Mutating a minibinder against a Paenibacillus DUF4318 protein

The target was a DUF4318 domain-containing protein from Paenibacillus.

Target sequence: MSERFWKKLLKKGFSVELDQLPKNKQAFLDEIERYCIKEKVTYEFIERDRPAIISIDNVVYQCQVENAGRPGFVLHFKEM

Starting binder sequence: SNALVERVKKKMPSMSPDAAAEAEIVIAGYKLVRKYRGDRKKARAVVREVMKMGGASPEHIAELDRMSPFRAYQVHKRLERMLEEELEKMLAQ

Computed backbone of the complex, before any changes:
């Protein structure tokens, strides 16, 4: 497998599929929290905003909604 | 599923030697990742093994080993999807 394959695999961040676009900031934050609770991870909001800043398992992420095309809208978590 | 793997295996005799060798590695990696699907405790070790089989550099393996358990599990899920996409590409040729 190529260097490009490994770089793509190890790219920082991840995405979570959304059933629907959050209507407002609170709905957006609720979706993030629902995911963290479902995954049973330790989390703490640093900034409750758009984009959100959240610590998950002691790693800080910037999270925002993105249009991922085929799967639709996602929460995208980018490592800071 | 095993159906995707079996379809690629049926095409392997018509592949070049290099393409067939790559297909064998992708199949082995895909089977290993699927075997441990959802296993958060083994996710990093499984990804590491596939990376070794696929010829990933020591620097990339070190990058994996510095990840949190949560992040390594996300990488495991991504690896499954990426290997499946490679198998699908092989069928489309």
């Amino acid at each position: 497998m190529s260097e490009r394959f490994w770089k793509k695999l190890l790219k920082k961040g991840f995405s979570v599929e959304l059933d629907q676009l959050p209507k407002n900031k609170q709905a957006f934050l609720d979706e993030i929290e629902r995911y963290c609770i479902k995954e049973k991870v330790t989390y703490e909001f640093i900034e409750r905003d758009r984009p959100a800043i959240i610590s998950i398992d002691n790693v800080v992420y910037q999270c925002q909604v993105e249009n991922a095309g085929r799967p639709g809208f996602v929460l995208h978590f980018k490592e800071m | 599923s095993n159906a995707l793997v079996e379809r690629v295996k049926k095409k392997m005799p018509s592949m070049s030697p290099d393409a067939a060798a790559e297909a064998e590695i992708v199949i082995a990696g895909y089977k290993l990742v699927r075997k441990y699907r959802g296993d958060r405790k083994k996710a990093r070790a499984v990804v590491r093994e596939v990376m070794k089989m696929g010829g990933a550099s020591p620097e990339h393996i070190a990058e994996l080993d510095r990840m949190s358990p949560f992040r390594a599990y996300q990488v495991h899920k991504r690896l499954e999807r990426m290997l499946e996409e490679e198998l699908e590409k092989m069928l489309a040729q």

Every structure and outcome here was a computational prediction, and none was measured in a lab.

1. We began with R78E, in the binder's fifth helix. Arg78 lay against target Leu9 and hydrogen-bonded to the backbone of Lys8, Leu9, Lys11 and Gly13. In the presence of R78E, predicted binding appeared unaffected, and the starting design remained the incumbent. Glutamate kept only the Leu9 contact, which suggested that those hydrogen bonds were dispensable here.

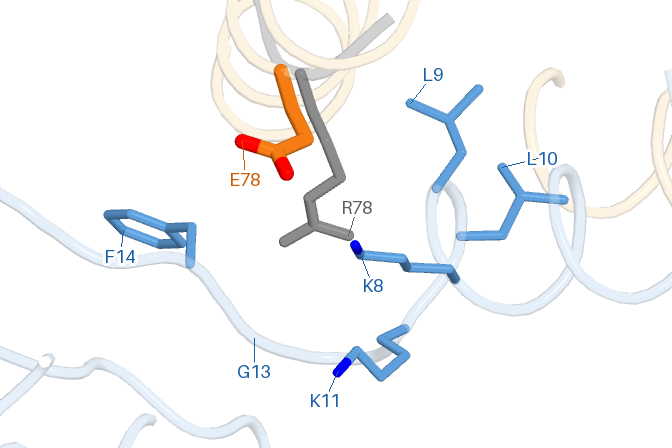
R78E beside target Lys8, Leu9, Lys11 and Gly13, with the old side chain gray, the new one orange and target residues blue. Here and below, any dashes link polar atoms that lie close in one sampled model; some don't hold up in repeat predictions, and the text doesn't count them.

2. Next came R40K/H60N. Arg40, in helix 3, formed a salt bridge with target Glu39; His60, in helix 4, hydrogen-bonded to target Glu3 and touched Trp6 and Leu10. With the pair in place, computed binding stayed level, and neither was kept. Lys40 bonded to the Glu39 backbone, while Asn60 retained Glu3 and Leu10, so both probably served as adequate polar substitutes.

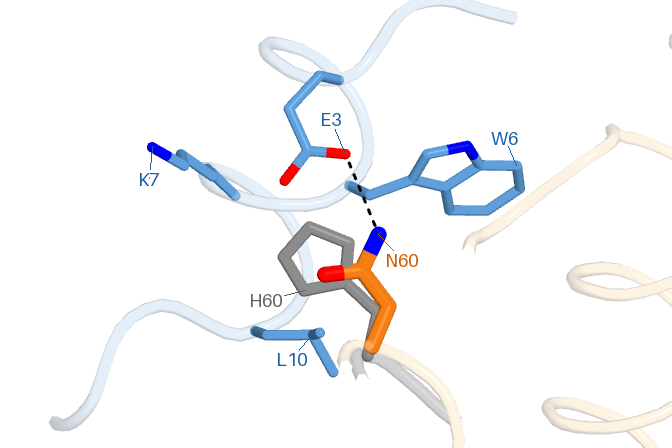
H60N with target Glu3, Trp6, Lys7 and Leu10.

3. R71H replaced a helix 5 arginine that formed a salt bridge with target Glu79 and bonded to the Lys11 backbone. The mutation was predicted to be neutral for binding, and the incumbent stood. Histidine gave up both interactions and rested on target Lys12, hinting that a positive charge was unnecessary at this position.

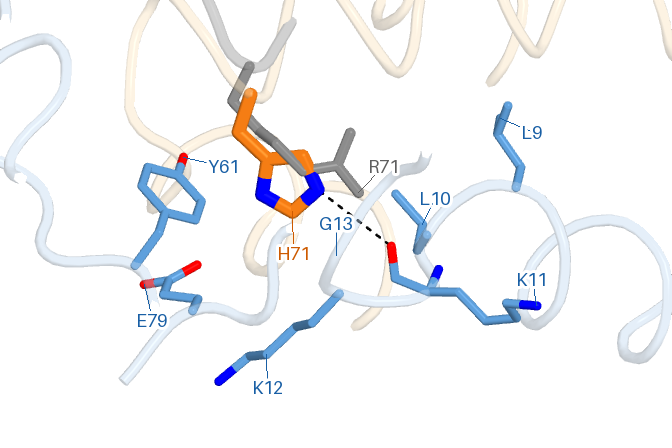
R71H near target Lys11, Lys12 and Glu79.

4. V75P/E86S altered helix 5, where Val75 touched target Leu9 and Glu86 touched target Phe5. The binder's modelled grip loosened, and the pair was dropped. Pro75 still met Leu9, as binder Met51 now did, but Ser86 scarcely reached Phe5, and binder Gln74 lost its hydrogen bond to target Tyr35. Proline may have distorted the helix, although its effect was not isolated.

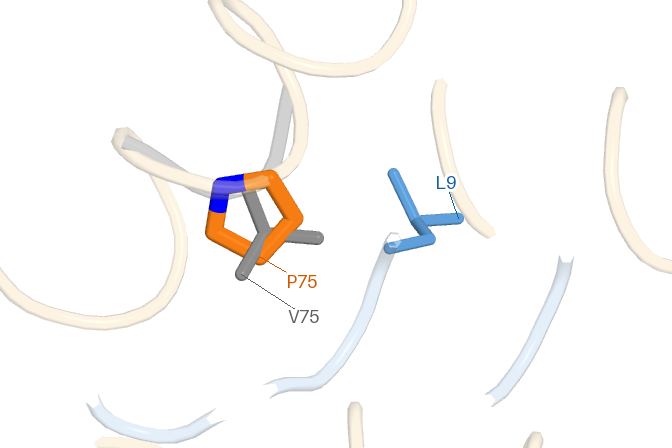
V75P beside target Leu9.

5. This round tried M51F/L79G. Met51, in helix 3, sat against target Trp6 and Leu10, and Leu79, in helix 5, against target Phe5 and Leu9. In their presence, predicted binding appeared unchanged, leaving the incumbent in place. Phe51 added Leu9 to the methionine's contacts, while Gly79 only grazed it. A gain in packing at one site may have offset a loss at the other.

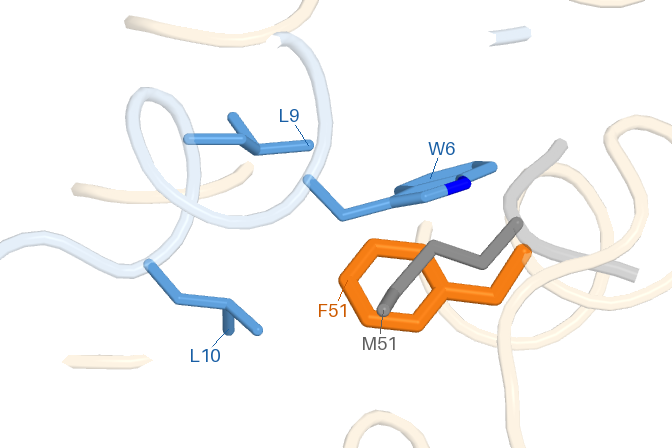
M51F with target Trp6, Leu9 and Leu10.

6. G54L/R78Q changed Gly54 in helix 3, whose backbone bonded to that of target Met1, and Arg78, with its bonds to the target backbone around Lys11. With both in place, computed binding held level, and the incumbent stayed. Leu54 kept its bond and added packing on target Met1 and Trp6, while Gln78 touched only Leu9. Again the arginine seemed replaceable.

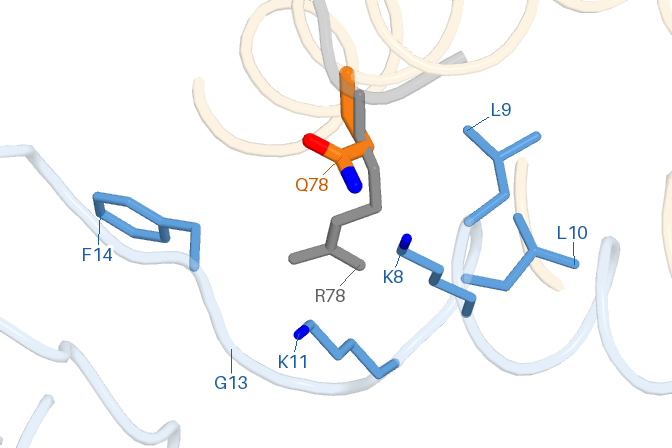
R78Q alongside target Lys8, Leu9, Lys11 and Gly13.

7. F70L exchanged a helix 5 ring nestled among target Phe14, Tyr35, Val41, Ile56 and Asp57. It was neutral for predicted binding and was not adopted. Leucine reached only Phe14 and Ile56, and binder Ser68 gained a hydrogen bond to target Tyr61. A smaller hydrophobic side chain apparently sufficed, perhaps helped by that bond.

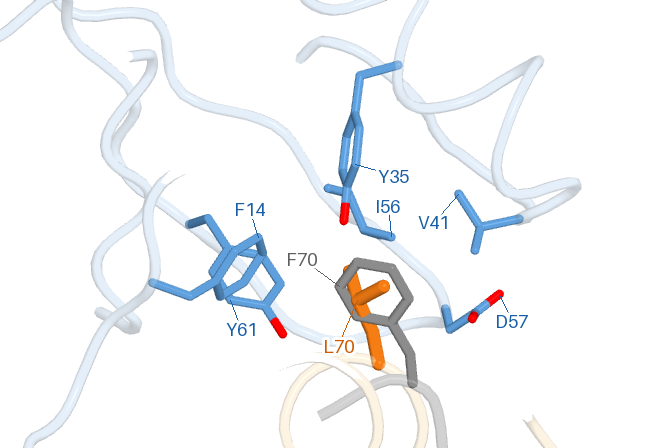
F70L among target Phe14, Tyr35, Val41, Ile56, Asp57 and Tyr61.

8. The binder was next altered by A56D/M82T. Ala56, in a loop, touched target Trp6, and Met82, in helix 5, spanned target Phe5, Lys8 and Leu9. The predicted grip weakened, so the incumbent remained. Asp56 still met Trp6, Thr82 retained only Phe5, and binder Arg71 lost its salt bridge. Either a charge against the tryptophan or threonine's shorter reach could have been responsible.

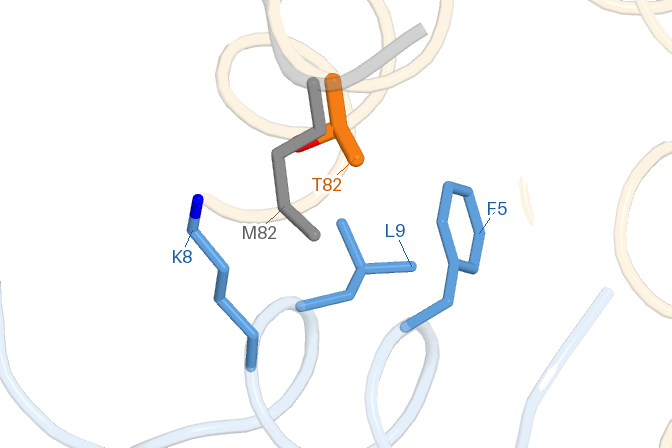
M82T with target Phe5, Lys8 and Leu9.

9. S68T/Q74V followed. Ser68, in a loop, grazed target Asp57 and Val59; Gln74, in helix 5, lay on target Phe14 and hydrogen-bonded to Tyr35. In the presence of this pair, predicted binding appeared enhanced, and the design became the incumbent. Thr68 still made only glancing contact, and Val74 kept Phe14 without the hydrogen bond. A nonpolar neighbor may have suited that ring, but the contacts did not clearly explain the gain or assign it to either mutation.

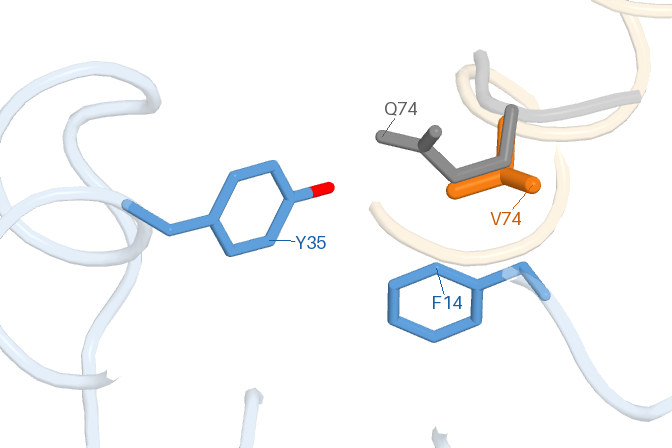
Q74V beside target Phe14 and Tyr35.

10. On that background, H60N/V75L changed the histidine facing target Glu3, Trp6 and Leu10 and the valine facing target Leu9. With these in place, modelled binding stayed level, and neither was carried forward. Asn60 held Glu3 and Leu10, and Leu75 held Leu9, though binder Met67 slipped off Leu10. Extra hydrophobic bulk at position 75 seemed to offer little.

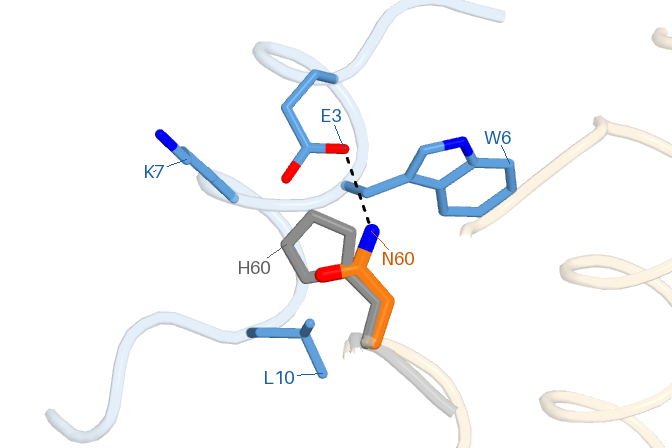
H60N facing target Glu3, Trp6, Lys7 and Leu10.

11. M51Y/H60K replaced two residues that both touched target Trp6 and Leu10, with His60 also bonding to Glu3. The combination was unfavorable for predicted binding and was discarded. Tyr51 met Trp6 and Leu9, and Lys60 formed a salt bridge with Glu3, but neither reached Leu10. Binder Glu63 also left Leu10, and binder Glu22 left target Met1. The new side chains may have fitted this hydrophobic patch poorly, outweighing the charge pairing.

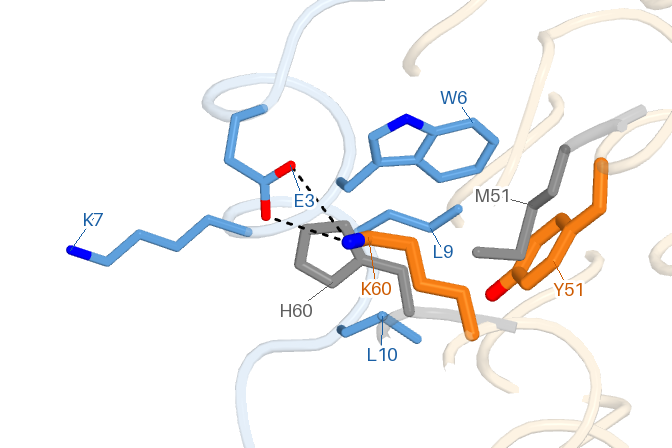
M51Y/H60K with target Glu3, Trp6, Leu9 and Leu10.

12. Y73S/V75R altered helix 5, where Tyr73 brushed target Glu39 and Val75 rested on target Leu9. The computed grip tightened, and both mutations joined the incumbent. Ser73 made no lasting contact, whereas Arg75 kept the packing and hydrogen-bonded to the target backbone at Leu9 and Lys11. Several other contacts shifted, with binder Met51 gaining Leu9. Arginine plausibly satisfied carbonyls exposed at the end of the target helix, as valine, leucine and proline could not, though Y73S may also have contributed.

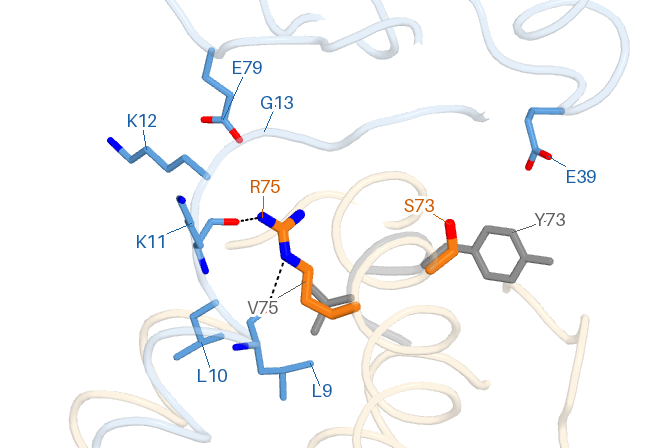
Y73S/V75R with target Leu9, Lys11 and Glu39.

13. M67L/L79H changed Met67, a loop residue just brushing target Leu10, and Leu79, which lay against target Phe5 and Leu9. In their presence, predicted binding appeared greatly diminished, and the incumbent stood. The binder could not be placed reliably, so there were no contacts to interpret. Since glycine had been tolerated at position 79 alongside M51F, a polar ring in hydrophobic surroundings was a likelier problem than simply losing leucine, but M67L could not be excluded.

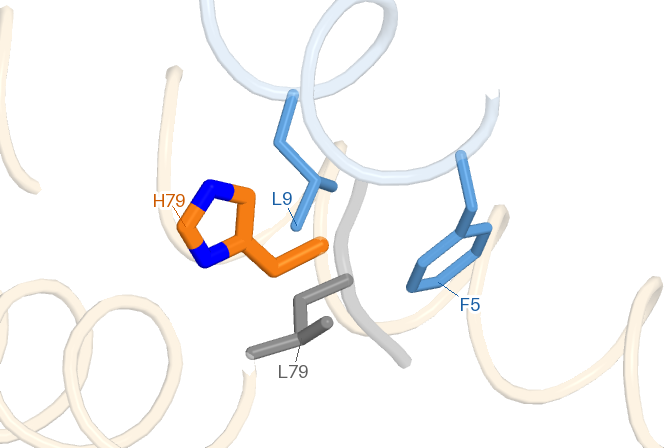
L79H with target Phe5 and Leu9.

14. D39N changed the binder's Asp39, a loop residue without consistent target contact. With it in place, predicted binding stayed level, and it was not retained. Asparagine did not engage the target either, so this charge probably lay too far away to matter.

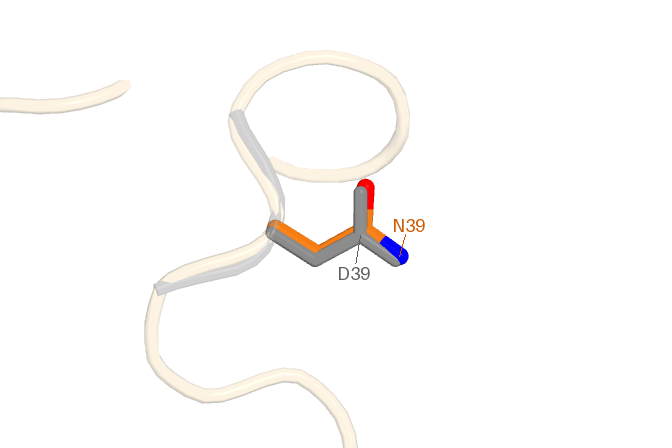
D39N, with no target residue close enough to draw.

15. E22S shortened a helix 2 glutamate that touched target Met1 and hydrogen-bonded to its backbone. The mutation was neutral for computed binding, and the incumbent was unchanged. Serine had no stable contact with the target, suggesting that this hold on the chain's tip contributed little.

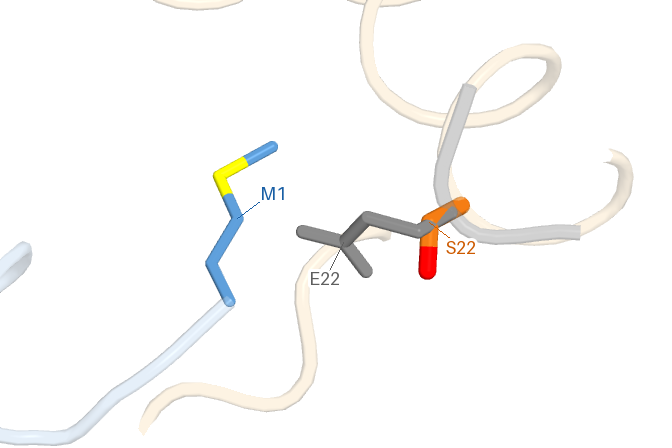
E22S near target Met1.

16. The binder was then altered by I25L/M51Y. Ile25, in helix 2, skimmed target Met1, while Met51 covered target Trp6, Leu9 and Leu10. The predicted grip loosened sharply, and the pair was rejected. Leu25 settled against Met1 and Tyr51 kept the methionine's partners, but binder Glu22 lost Met1 and binder His60 lost its bond to target Glu3. These shifts hardly explained so large a drop. Tyr51 had now featured in two setbacks, whereas Phe51 was tolerated, casting suspicion on the hydroxyl, although neither was tested alone.

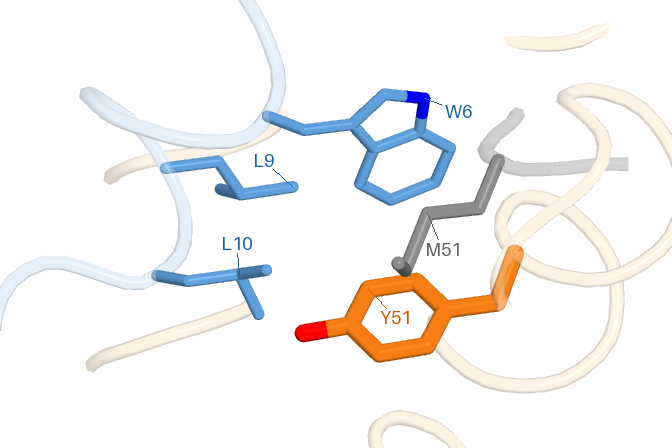
M51Y against target Trp6, Leu9 and Leu10.

17. G55K added a side chain to a loop glycine at the fringe of target Trp6. In its presence, modelled binding appeared unaffected, so the incumbent kept glycine. Lysine likewise only skimmed Trp6 and probably pointed toward solvent.

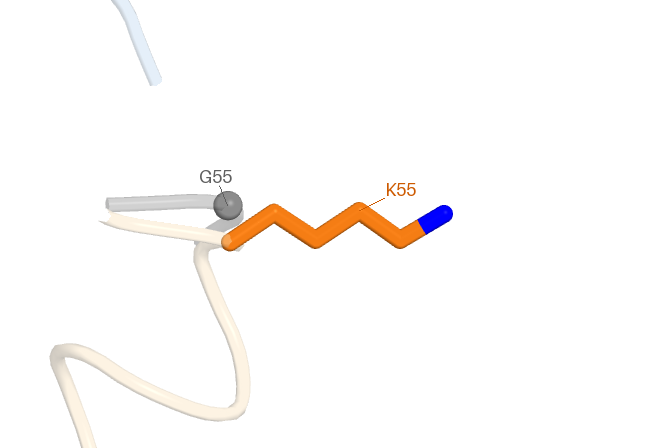
G55K, with no target residue within drawing range.

18. R71Q revisited the helix 5 arginine paired with target Glu79. It was favorable for predicted binding and entered the incumbent. Gln71 replaced the salt bridge with a hydrogen bond, and binder Thr68 now leaned on target Asp57. Unlike histidine earlier, glutamine preserved a link to Glu79, and being shorter than arginine it may have let the neighboring loop sit closer.

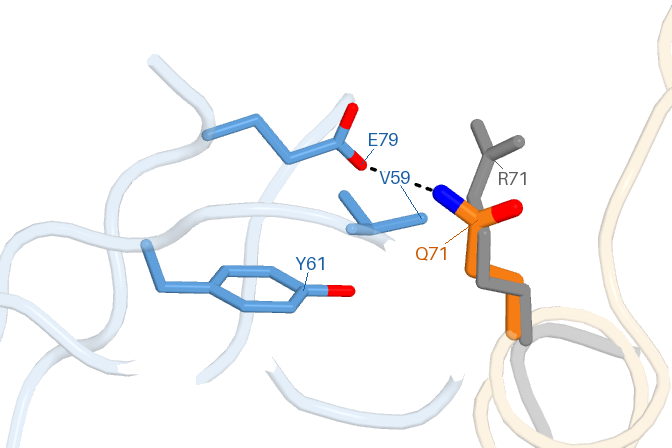
R71Q with target Val59, Tyr61 and Glu79.

That design, carrying S68T/R71Q/Y73S/Q74V/V75R, was the best overall. It was predicted to bind far better than the start, with a confidently modelled interface.

Final binder sequence: SNALVERVKKKMPSMSPDAAAEAEIVIAGYKLVRKYRGDRKKARAVVREVMKMGGASPEHIAELDRMTPFQASVRHKRLERMLEEELEKMLAQ

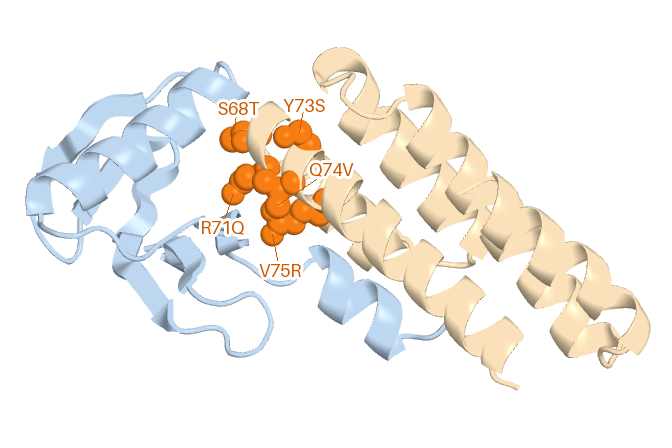
The final complex, with the target pale blue, the binder pale orange and the mutated side chains as orange spheres.

What, then, did this target want? The predictions favored nonpolar cover for its Phe5, Trp6, Leu9 and Leu10, supplied largely by binder Met51, Ala56, Leu79, Met82 and Leu83. A second patch, around target Phe14, took hydrophobic residues at binder positions 70 and 74, with Thr68 nearby bonding to target Asp57. The favored polar partners were arginine at 75 for the target's Leu9 and Lys11 backbone, glutamine at 71 for its Glu79, and histidine or asparagine at 60 for its Glu3. Binder Glu22 and Arg78 looked replaceable despite their hydrogen bonds.

The predictions disfavored designs with proline at binder position 75, tyrosine at 51, histidine at 79, or aspartate at 56 together with threonine at 82. Each warning came from paired mutations, but together they argued for keeping helix 5 intact and new polar groups off the target's hydrophobic face.